# Side-chain replacements in a minibinder against ribosomal protein bL21

The target is bL21, a protein of the large subunit of the bacterial ribosome. The site considered here spans β-strands and adjoining loops and mixes hydrophobic with polar side chains.

Target sequence: MYAIIKTGGKQIKVEEGQTVYIEKLAAEAGETVTFEDVLFVGGDNVKVGNPTVEGATVTAKVEKQGRAKKITVFRYKPKKNVHKKQGHRQPYTKVTIEKINA

Starting minibinder, 85 residues: SQYERFFALALRSWDALDEAVEQIVVVLEQEEEARESFRRYFRRYARETGKYDEVIRAMRRRAERADPATRAVLLRTAAEIARDQ

Folding the sequences together gives this model.
Amino acid sequence: MYAIIKTGGKQIKVEEGQTVYIEKLAAEAGETVTFEDVLFVGGDNVKVGNPTVEGATVTAKVEKQGRAKKITVFRYKPKKNVHKKQGHRQPYTKVTIEKINA
Amino acid sequence: SQYERFFALALRSWDALDEAVEQIVVVLEQEEEARESFRRYFRRYARETGKYDEVIRAMRRRAERADPATRAVLLRTAAEIARDQ
């Protein structure tokens, strides 16, 4: 059984026991968070949201708050004197999915 | 079918066809049974809306980033829609 949830403006597939990286939440490590925007439940008993699956939730434990590794794209550079490197480290929240209540 | 209800939901929920297709592919990757529903649904969708070229292009674009099984479904669907045109 899996669910598709919407969080941080993105849709993500989740399964119980899975660790996933999502858009940053305002939560601390060790907290349990509940996702109510469940769009789809897949597996043996499919449920489709309208727009969300009524009564469905996903609970998860926050493992940590972090930032992705710095991303620097080095490709052939046709322009001279472009010295500005834009390092970007996307904020994320690492969670472990505890239960899909569908 | 429940898969077709989700396809319709995705198409209503997103302004851009590419974004709706992105969400539907998540289900195609997990639900082999959804693949035939996908092909039938999008052939009908293209016919009913007249958006043949737009649908074909969206499927070809998404196929560039797809695993081999999903790519095959997207490209076959695009080819079938092109033949329907």

All structures and binding effects are computed, not measured, and may be mistaken. Each mutant is made from, and compared with, the best design so far, called the incumbent. Replacements are always in the binder, and target residues are identified as such.

## 1. Arg12 to Tyr

Arg12 lies in helix 1 and has no assignable partners, because the starting design lacks a reliable placement on the target. Tyr at this position, when placed in the incumbent, shifts predicted binding unfavorably. The mutant is also unplaced, so contacts cannot explain the loss.

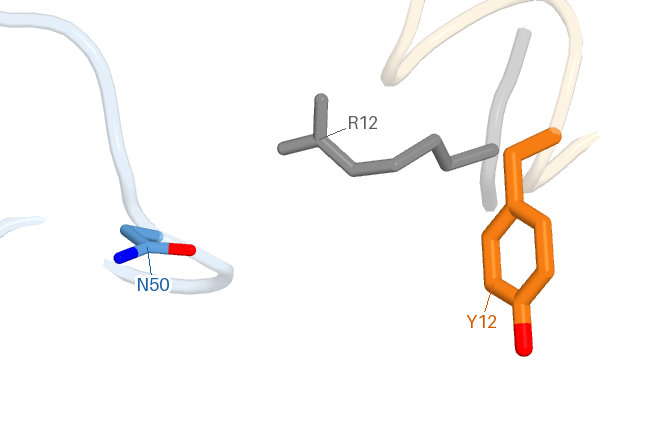
Arg12 to Tyr near target Asn50, with the old side chain gray, the new one orange and target residues blue. The close-ups each come from a single predicted structure, whose polar contacts are dashed; the text counts only contacts that most of the models share.

## 2. Trp14 to Asp

Trp14, in the loop after helix 1, likewise has no defined partners. Its replacement by Asp is evaluated, and the resulting binder is predicted to be about as tight as the incumbent. Trading a large aromatic ring for a small acid leaves the binding mode unresolved, and Trp14 stays.

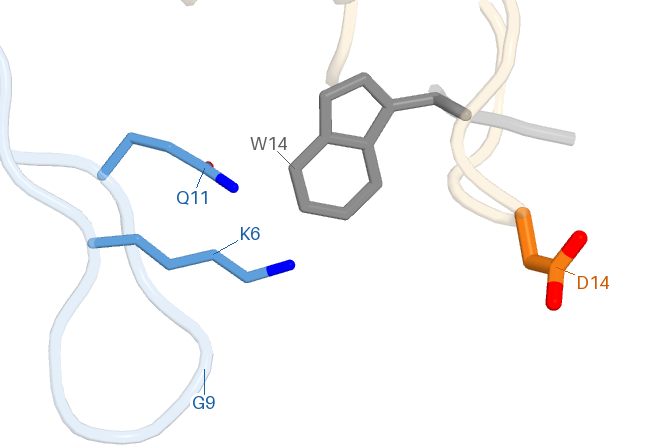
Trp14 to Asp, with target Lys6, Gly9 and Gln11.

## 3. Tyr3 to Arg

Tyr3 sits near the start of helix 1, its contacts undetermined. Carrying Arg there, the binder is impaired in modelled binding relative to the incumbent. No dependable complex emerges to show whether the lost ring or the added charge matters.

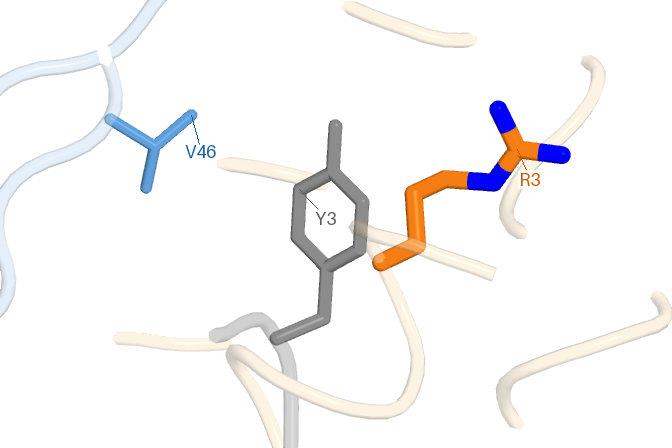
Tyr3 to Arg, with target Val46.

## 4. Phe6 to His

Phe6 is another helix 1 aromatic without assignable contacts. Per the model, binding moves downward after its replacement by His. The mutant's placement is uncertain, although a smaller, more polar ring may offer less hydrophobic surface to bury.

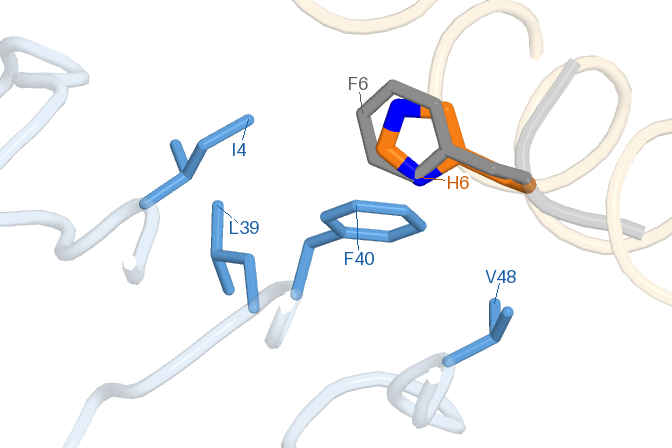
Phe6 to His, with target Ile4, Leu39, Phe40 and Val48.

## 5. Val26 to Met

Val26 lies in helix 2, with no established partner. Met, when placed there, shifts predicted binding favorably. The binder now adopts a defined position, with Met26 against target Ile4, Gln11, Ile12 and Lys13. The longer, flexible side chain probably reaches strand surface that Val cannot. This mutant becomes the incumbent.

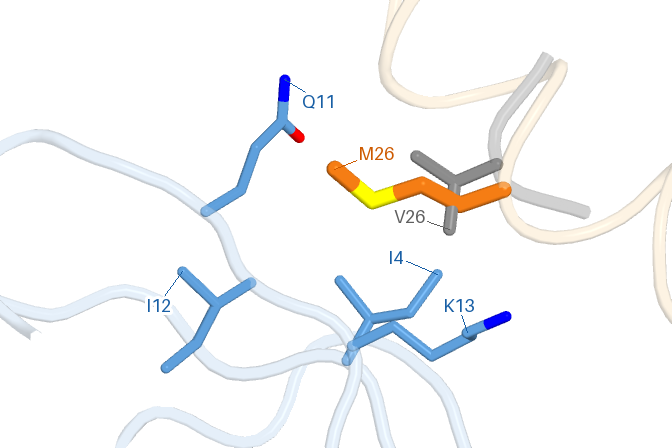
Val26 to Met, with target Ile4, Gln11, Ile12 and Lys13.

## 6. Glu31 to Trp

Glu31, in the loop after helix 2, rests against target Tyr2 and hydrogen-bonds to it and to the backbone of target Gly43. With Trp under evaluation, the result is a far looser predicted binder than the incumbent. The complex loses its definition, plausibly because a bulky indole cannot accept hydrogen bonds as the carboxylate does.

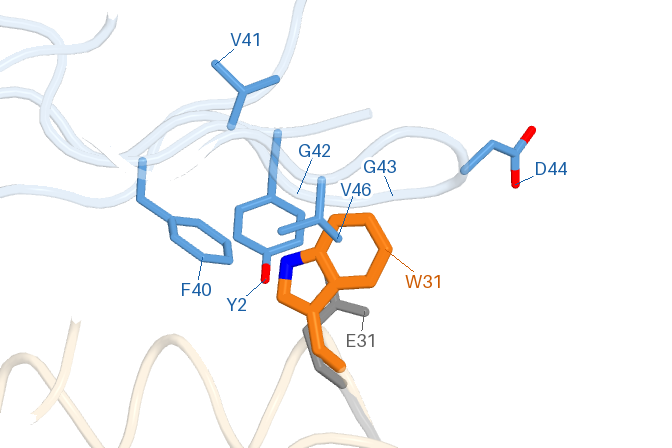
Glu31 to Trp, overlaid on the earlier design's pose, with target residues including Tyr2, Phe40 and Gly43.

## 7. Glu29 to Lys

Glu29 of helix 2 only grazes target Lys13. Carrying Lys instead, the binder is impaired in predicted binding and has no reliable placement. Reversing the charge may remove an attraction to target Lys13 that needs little direct contact.

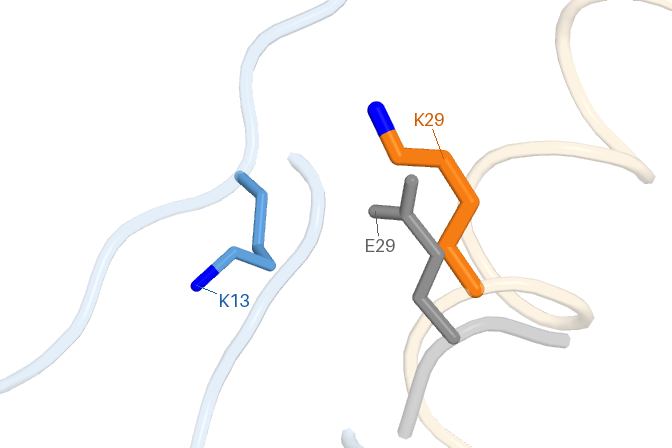
Glu29 to Lys, with target Lys13.

## 8. Phe6 to Ile

In the incumbent, Phe6 nestles against target Ile4, Phe40 and Val48. Per the model, binding moves sharply downward after replacement by Ile. The mutant no longer docks convincingly. Since Ile is hydrophobic and His, tried earlier, is aromatic, this patch appears to want both properties in one side chain.

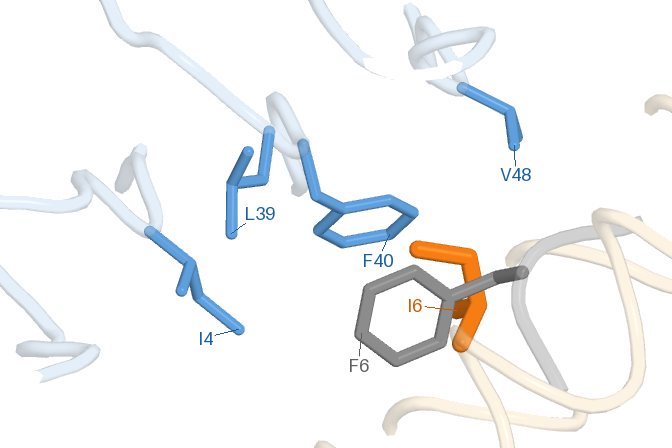
Phe6 to Ile, with target Ile4, Leu39, Phe40 and Val48.

## 9. Glu29 to His

Glu29, at the edge of contact with target Lys13, is now replaced by His. Placed in the incumbent, this change shifts predicted binding very unfavorably. No trustworthy complex remains. Both replacements here remove the acid, suggesting that it matters, but the contacts do not explain why His costs more than Lys.

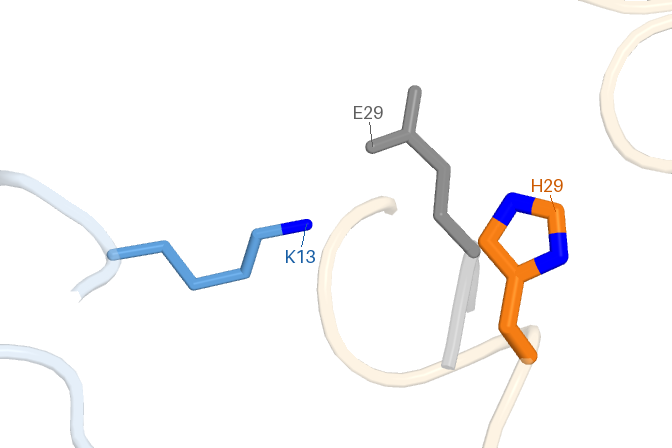
Glu29 to His, overlaid on the earlier design's pose, with target Lys13.

## 10. Leu9 to Ser

Leu9 of helix 1 leans on a target loop at Gly49 and Pro51. Ser is evaluated in its place, and the resulting binder is predicted to be far tighter than the incumbent. Ser9 only brushes target Gly49, Asn50 and Pro51, but binder Tyr3 now meets target Phe40, and binder Arg12 hydrogen-bonds to target Asn50. A smaller side chain may let the helix seat better against the target. Ser9 is carried forward with Met26.

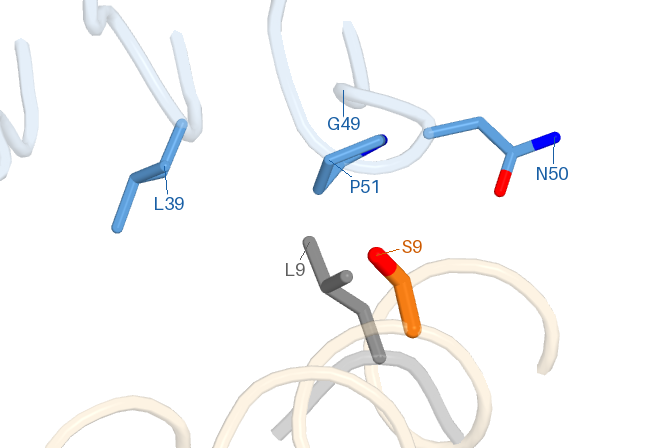
Leu9 to Ser, with target Leu39, Gly49, Asn50 and Pro51.

## 11. Ala10 to Gln

Ala10 of helix 1 makes no persistent contact with the target. Carrying Gln there, the binder is severely impaired in predicted binding. Its position on the target becomes uncertain. Direct contacts offer no explanation, though the larger residue might disturb the binder's own packing.

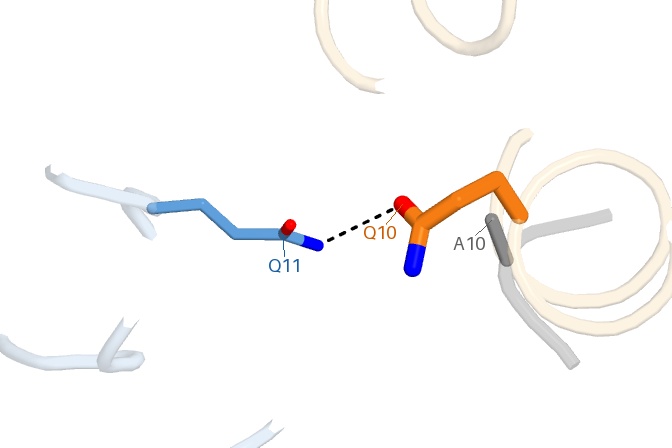
Ala10 to Gln, with target Gln11.

## 12. Trp14 to Phe

Trp14 now spreads across target Lys6, Gly9, Lys10 and Gln11. Per the model, binding moves far downward after replacement by Phe. Of these partners, Phe14 keeps only Gln11. Binder Tyr3 also leaves target Phe40, and binder Glu19 loses a backbone hydrogen bond to target Gln11. The broad indole seems to steady the wider interface, and Asp was perhaps tolerated earlier because there was no settled interface to disrupt.

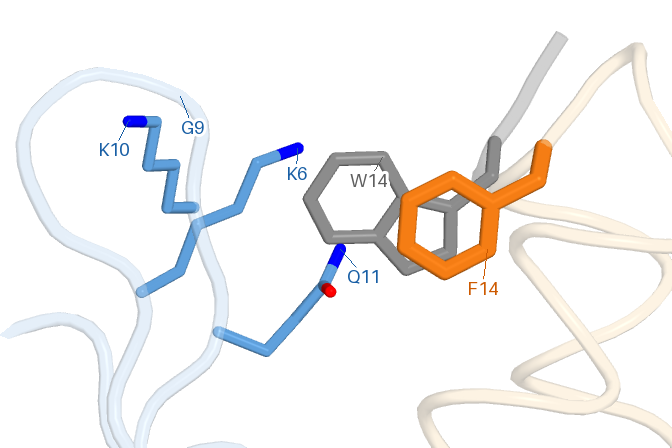
Trp14 to Phe, with target Lys6, Gly9, Lys10 and Gln11.

## 13. Gln2 to His

Gln2, at the start of helix 1, lightly contacts target Val46 and Val48. His, when placed there in the incumbent, shifts computed binding unfavorably. It lies more fully against both valines, so the contacts do not account for the decline. More contact alone need not make a better design.

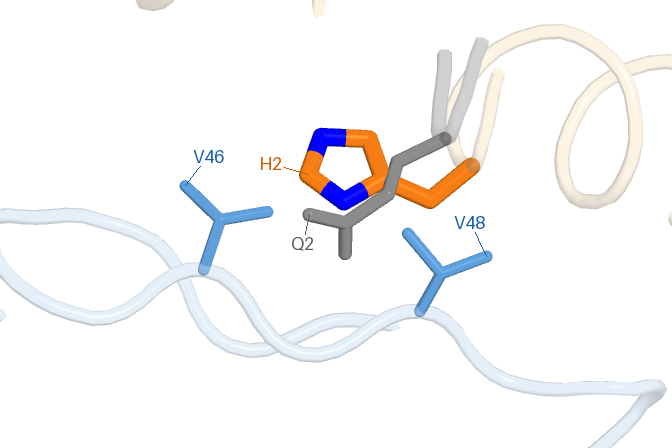
Gln2 to His, with target Val46 and Val48.

## 14. Met26 to Asn

Met26 covers target Ile4, Gln11 and Ile12 in the incumbent. The replacement under evaluation is Asn, and the resulting binder is predicted to be much looser. Asn26 merely skims target Ile4 and Gln11, and a new backbone hydrogen bond between binder Gln23 and target Gln11 does not compensate. Together with the original Val, this suggests a need for a long nonpolar side chain.

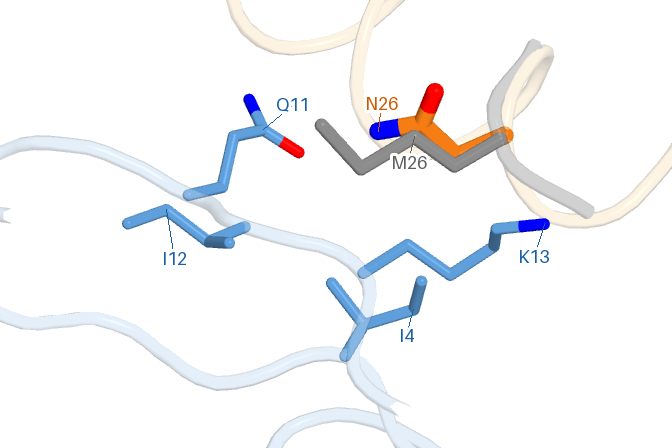
Met26 to Asn, with target Ile4, Gln11, Ile12 and Lys13.

## 15. Ser13 to Tyr

Ser13, at the end of helix 1, scarcely reaches target Pro51. Carrying Tyr there, the binder is improved in predicted binding. Tyr13 lies against target Lys6, Leu39 and Pro51 and hydrogen-bonds to that lysine. Binder Glu31 gains contact with target Phe40, while binder Trp14 releases target Gly9 and Lys10. The phenol probably fills space that Ser leaves empty while still offering a hydroxyl. Tyr13 joins the incumbent.

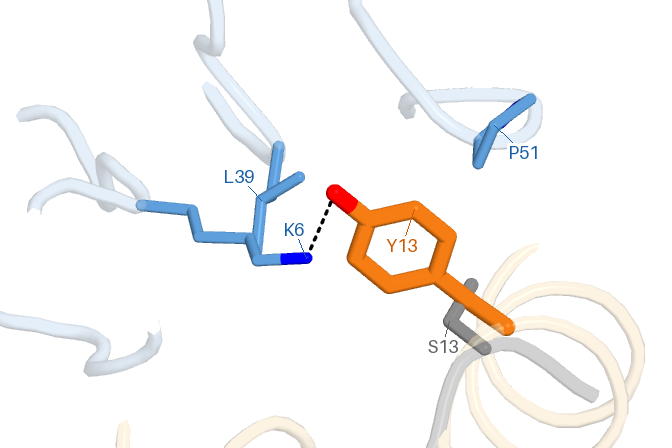
Ser13 to Tyr, with target Lys6, Leu39 and Pro51.

## 16. Arg5 to Gln, Phe6 to Tyr, Gln23 to Arg and Gln30 to Met

In helix 1, Arg5 grazes target Val48, and Phe6 rests on target Phe40 and Val48. In helix 2, Gln23 meets target Gln11 and Leu39, and Gln30 meets target Tyr2. Per the model, binding moves steeply downward after the four replacements. No reliable complex results. A hydroxyl at position 6 may suit the hydrophobic patch poorly, but the loss cannot be assigned to any one change.

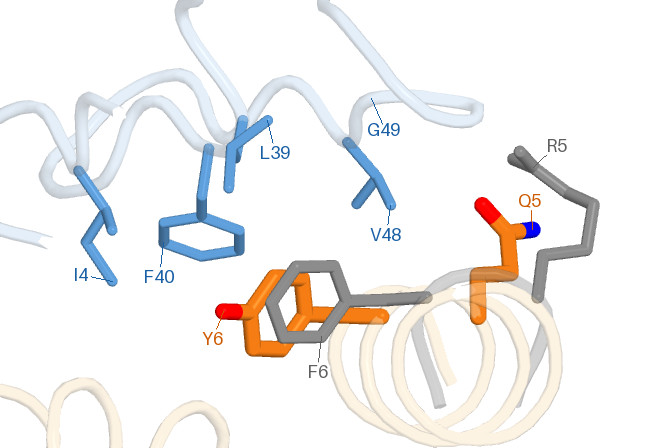
Phe6 to Tyr and Arg5 to Gln, with target Ile4, Leu39, Phe40, Val48 and Gly49.

## 17. Gln2 to Glu, Tyr3 to Trp, Ser9 to Tyr and Val27 to Ile

Gln2 contacts target Val48, while Tyr3 and the helix 2 residue Val27 both contact target Phe40. Ser9 by now hydrogen-bonds to the backbone of target Gly49. The four replacements, when placed in the incumbent, shift predicted binding very unfavorably. The binder's placement is lost. Renewed bulk at position 9 is a plausible cause, given the comparison of Leu with Ser, but this mutant does not isolate it.

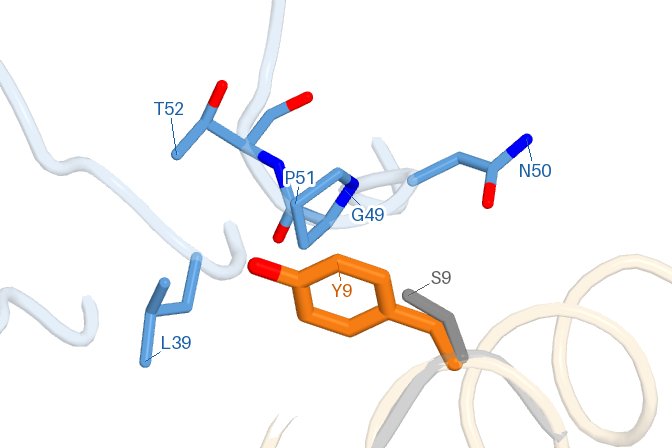
Ser9 to Tyr, overlaid on the earlier design's pose, with target Leu39, Gly49, Asn50, Pro51 and Thr52.

## 18. Arg12 to Asn, Glu19 to Lys, Glu22 to Lys and Gln30 to Asn

Arg12 no longer has a consistent target partner. In helix 2, Glu19 makes backbone and side-chain hydrogen bonds with target Gln11, Glu22 lies against the same residue, and Gln30 touches target Tyr2. Evaluated together, the replacements give a tighter predicted binder than the incumbent.

Asn12 has no lasting contact either. Lys19 keeps only the backbone bond, and Lys22 stays against target Gln11. Asn30 retains target Tyr2 and adds both packing and a hydrogen bond to target Lys13. That interaction may help, but its contribution cannot be separated from the changes in charge. All four replacements are carried forward.

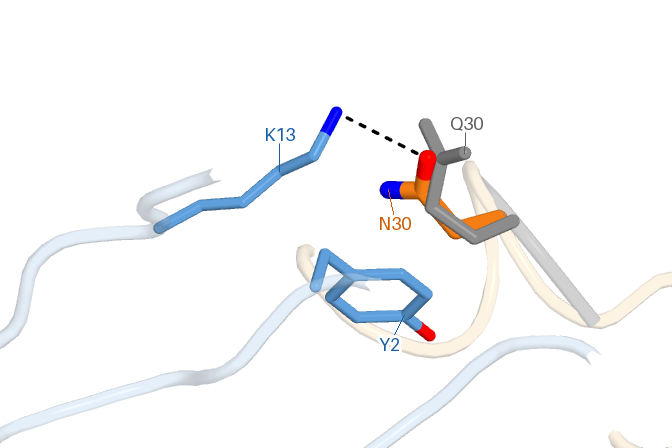
Gln30 to Asn, with target Tyr2 and Lys13.

## 19. Trp14 to Phe

In this incumbent, Trp14 contacts target Lys6 and Gln11. Carrying Phe instead, the binder is greatly impaired in predicted binding. Phe14 hardly reaches target Gln11, and binder Gln2, Tyr3 and Lys22 lose their packing against target Val48, Phe40 and Gln11, respectively. As in mutant 12, the losses extend well beyond the loop, suggesting that Trp helps position both helices.

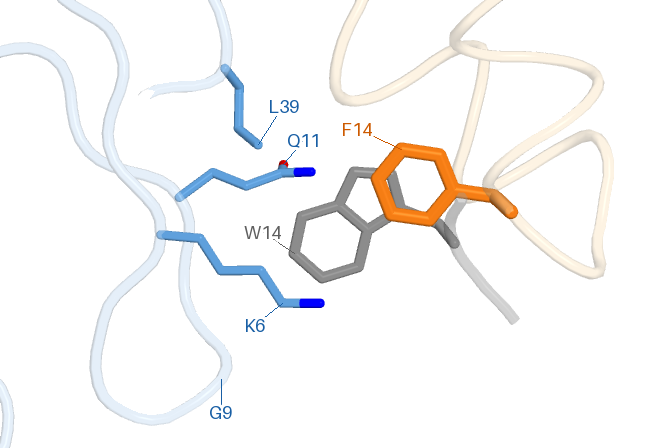
Trp14 to Phe, with target Lys6, Gly9, Gln11 and Leu39.

## The final design and what the target favors

The best design overall is mutant 18, which carries Leu9 to Ser, Arg12 to Asn, Ser13 to Tyr, Glu19 to Lys, Glu22 to Lys, Val26 to Met and Gln30 to Asn. Its predicted binding is far better than that of the starting design, and its interface is modelled with confidence.

Final sequence: SQYERFFASALNYWDALDKAVKQIVMVLENEEEARESFRRYFRRYARETGKYDEVIRAMRRRAERADPATRAVLLRTAAEIARDQ

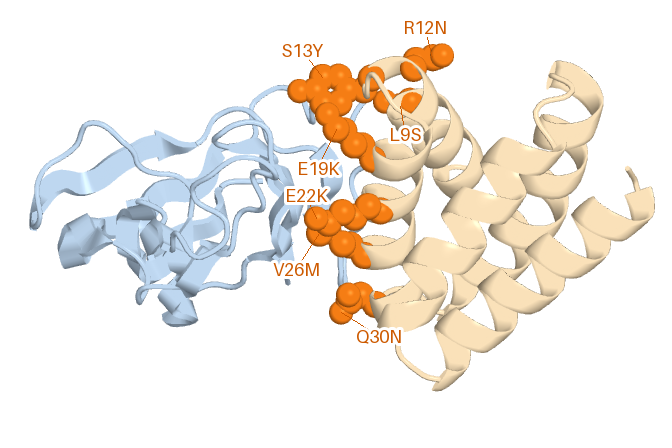
The final complex, with the target pale blue, the binder pale orange and side chains that differ from the start as orange spheres.

The predictions favor a binder that covers the target's hydrophobic residues with two helices: Phe6 against target Phe40 and Val48, and a long nonpolar Met26 across target Ile4 and Gln11. Binder Tyr3 and Val27 add further cover on target Phe40. Around target Lys6 the predictions favor large aromatics, Tyr13 and Trp14, whereas the target loop at Gly49 is better matched by a small Ser9.

Polar residues complete the modelled interface. Binder Glu31 hydrogen-bonds to target Tyr2 and Gly43, and an acid is preferred at binder position 29, near target Lys13. Binder Asn30, Lys19 and Lys22 also contact the target, but are supported only as part of a combined change.

The predictions disfavor bulk at binder positions 9 and 10, His at 2, Arg at 3, His or Ile at 6, a smaller ring at 14, a short side chain at 26, and removal of the acids at 29 and 31.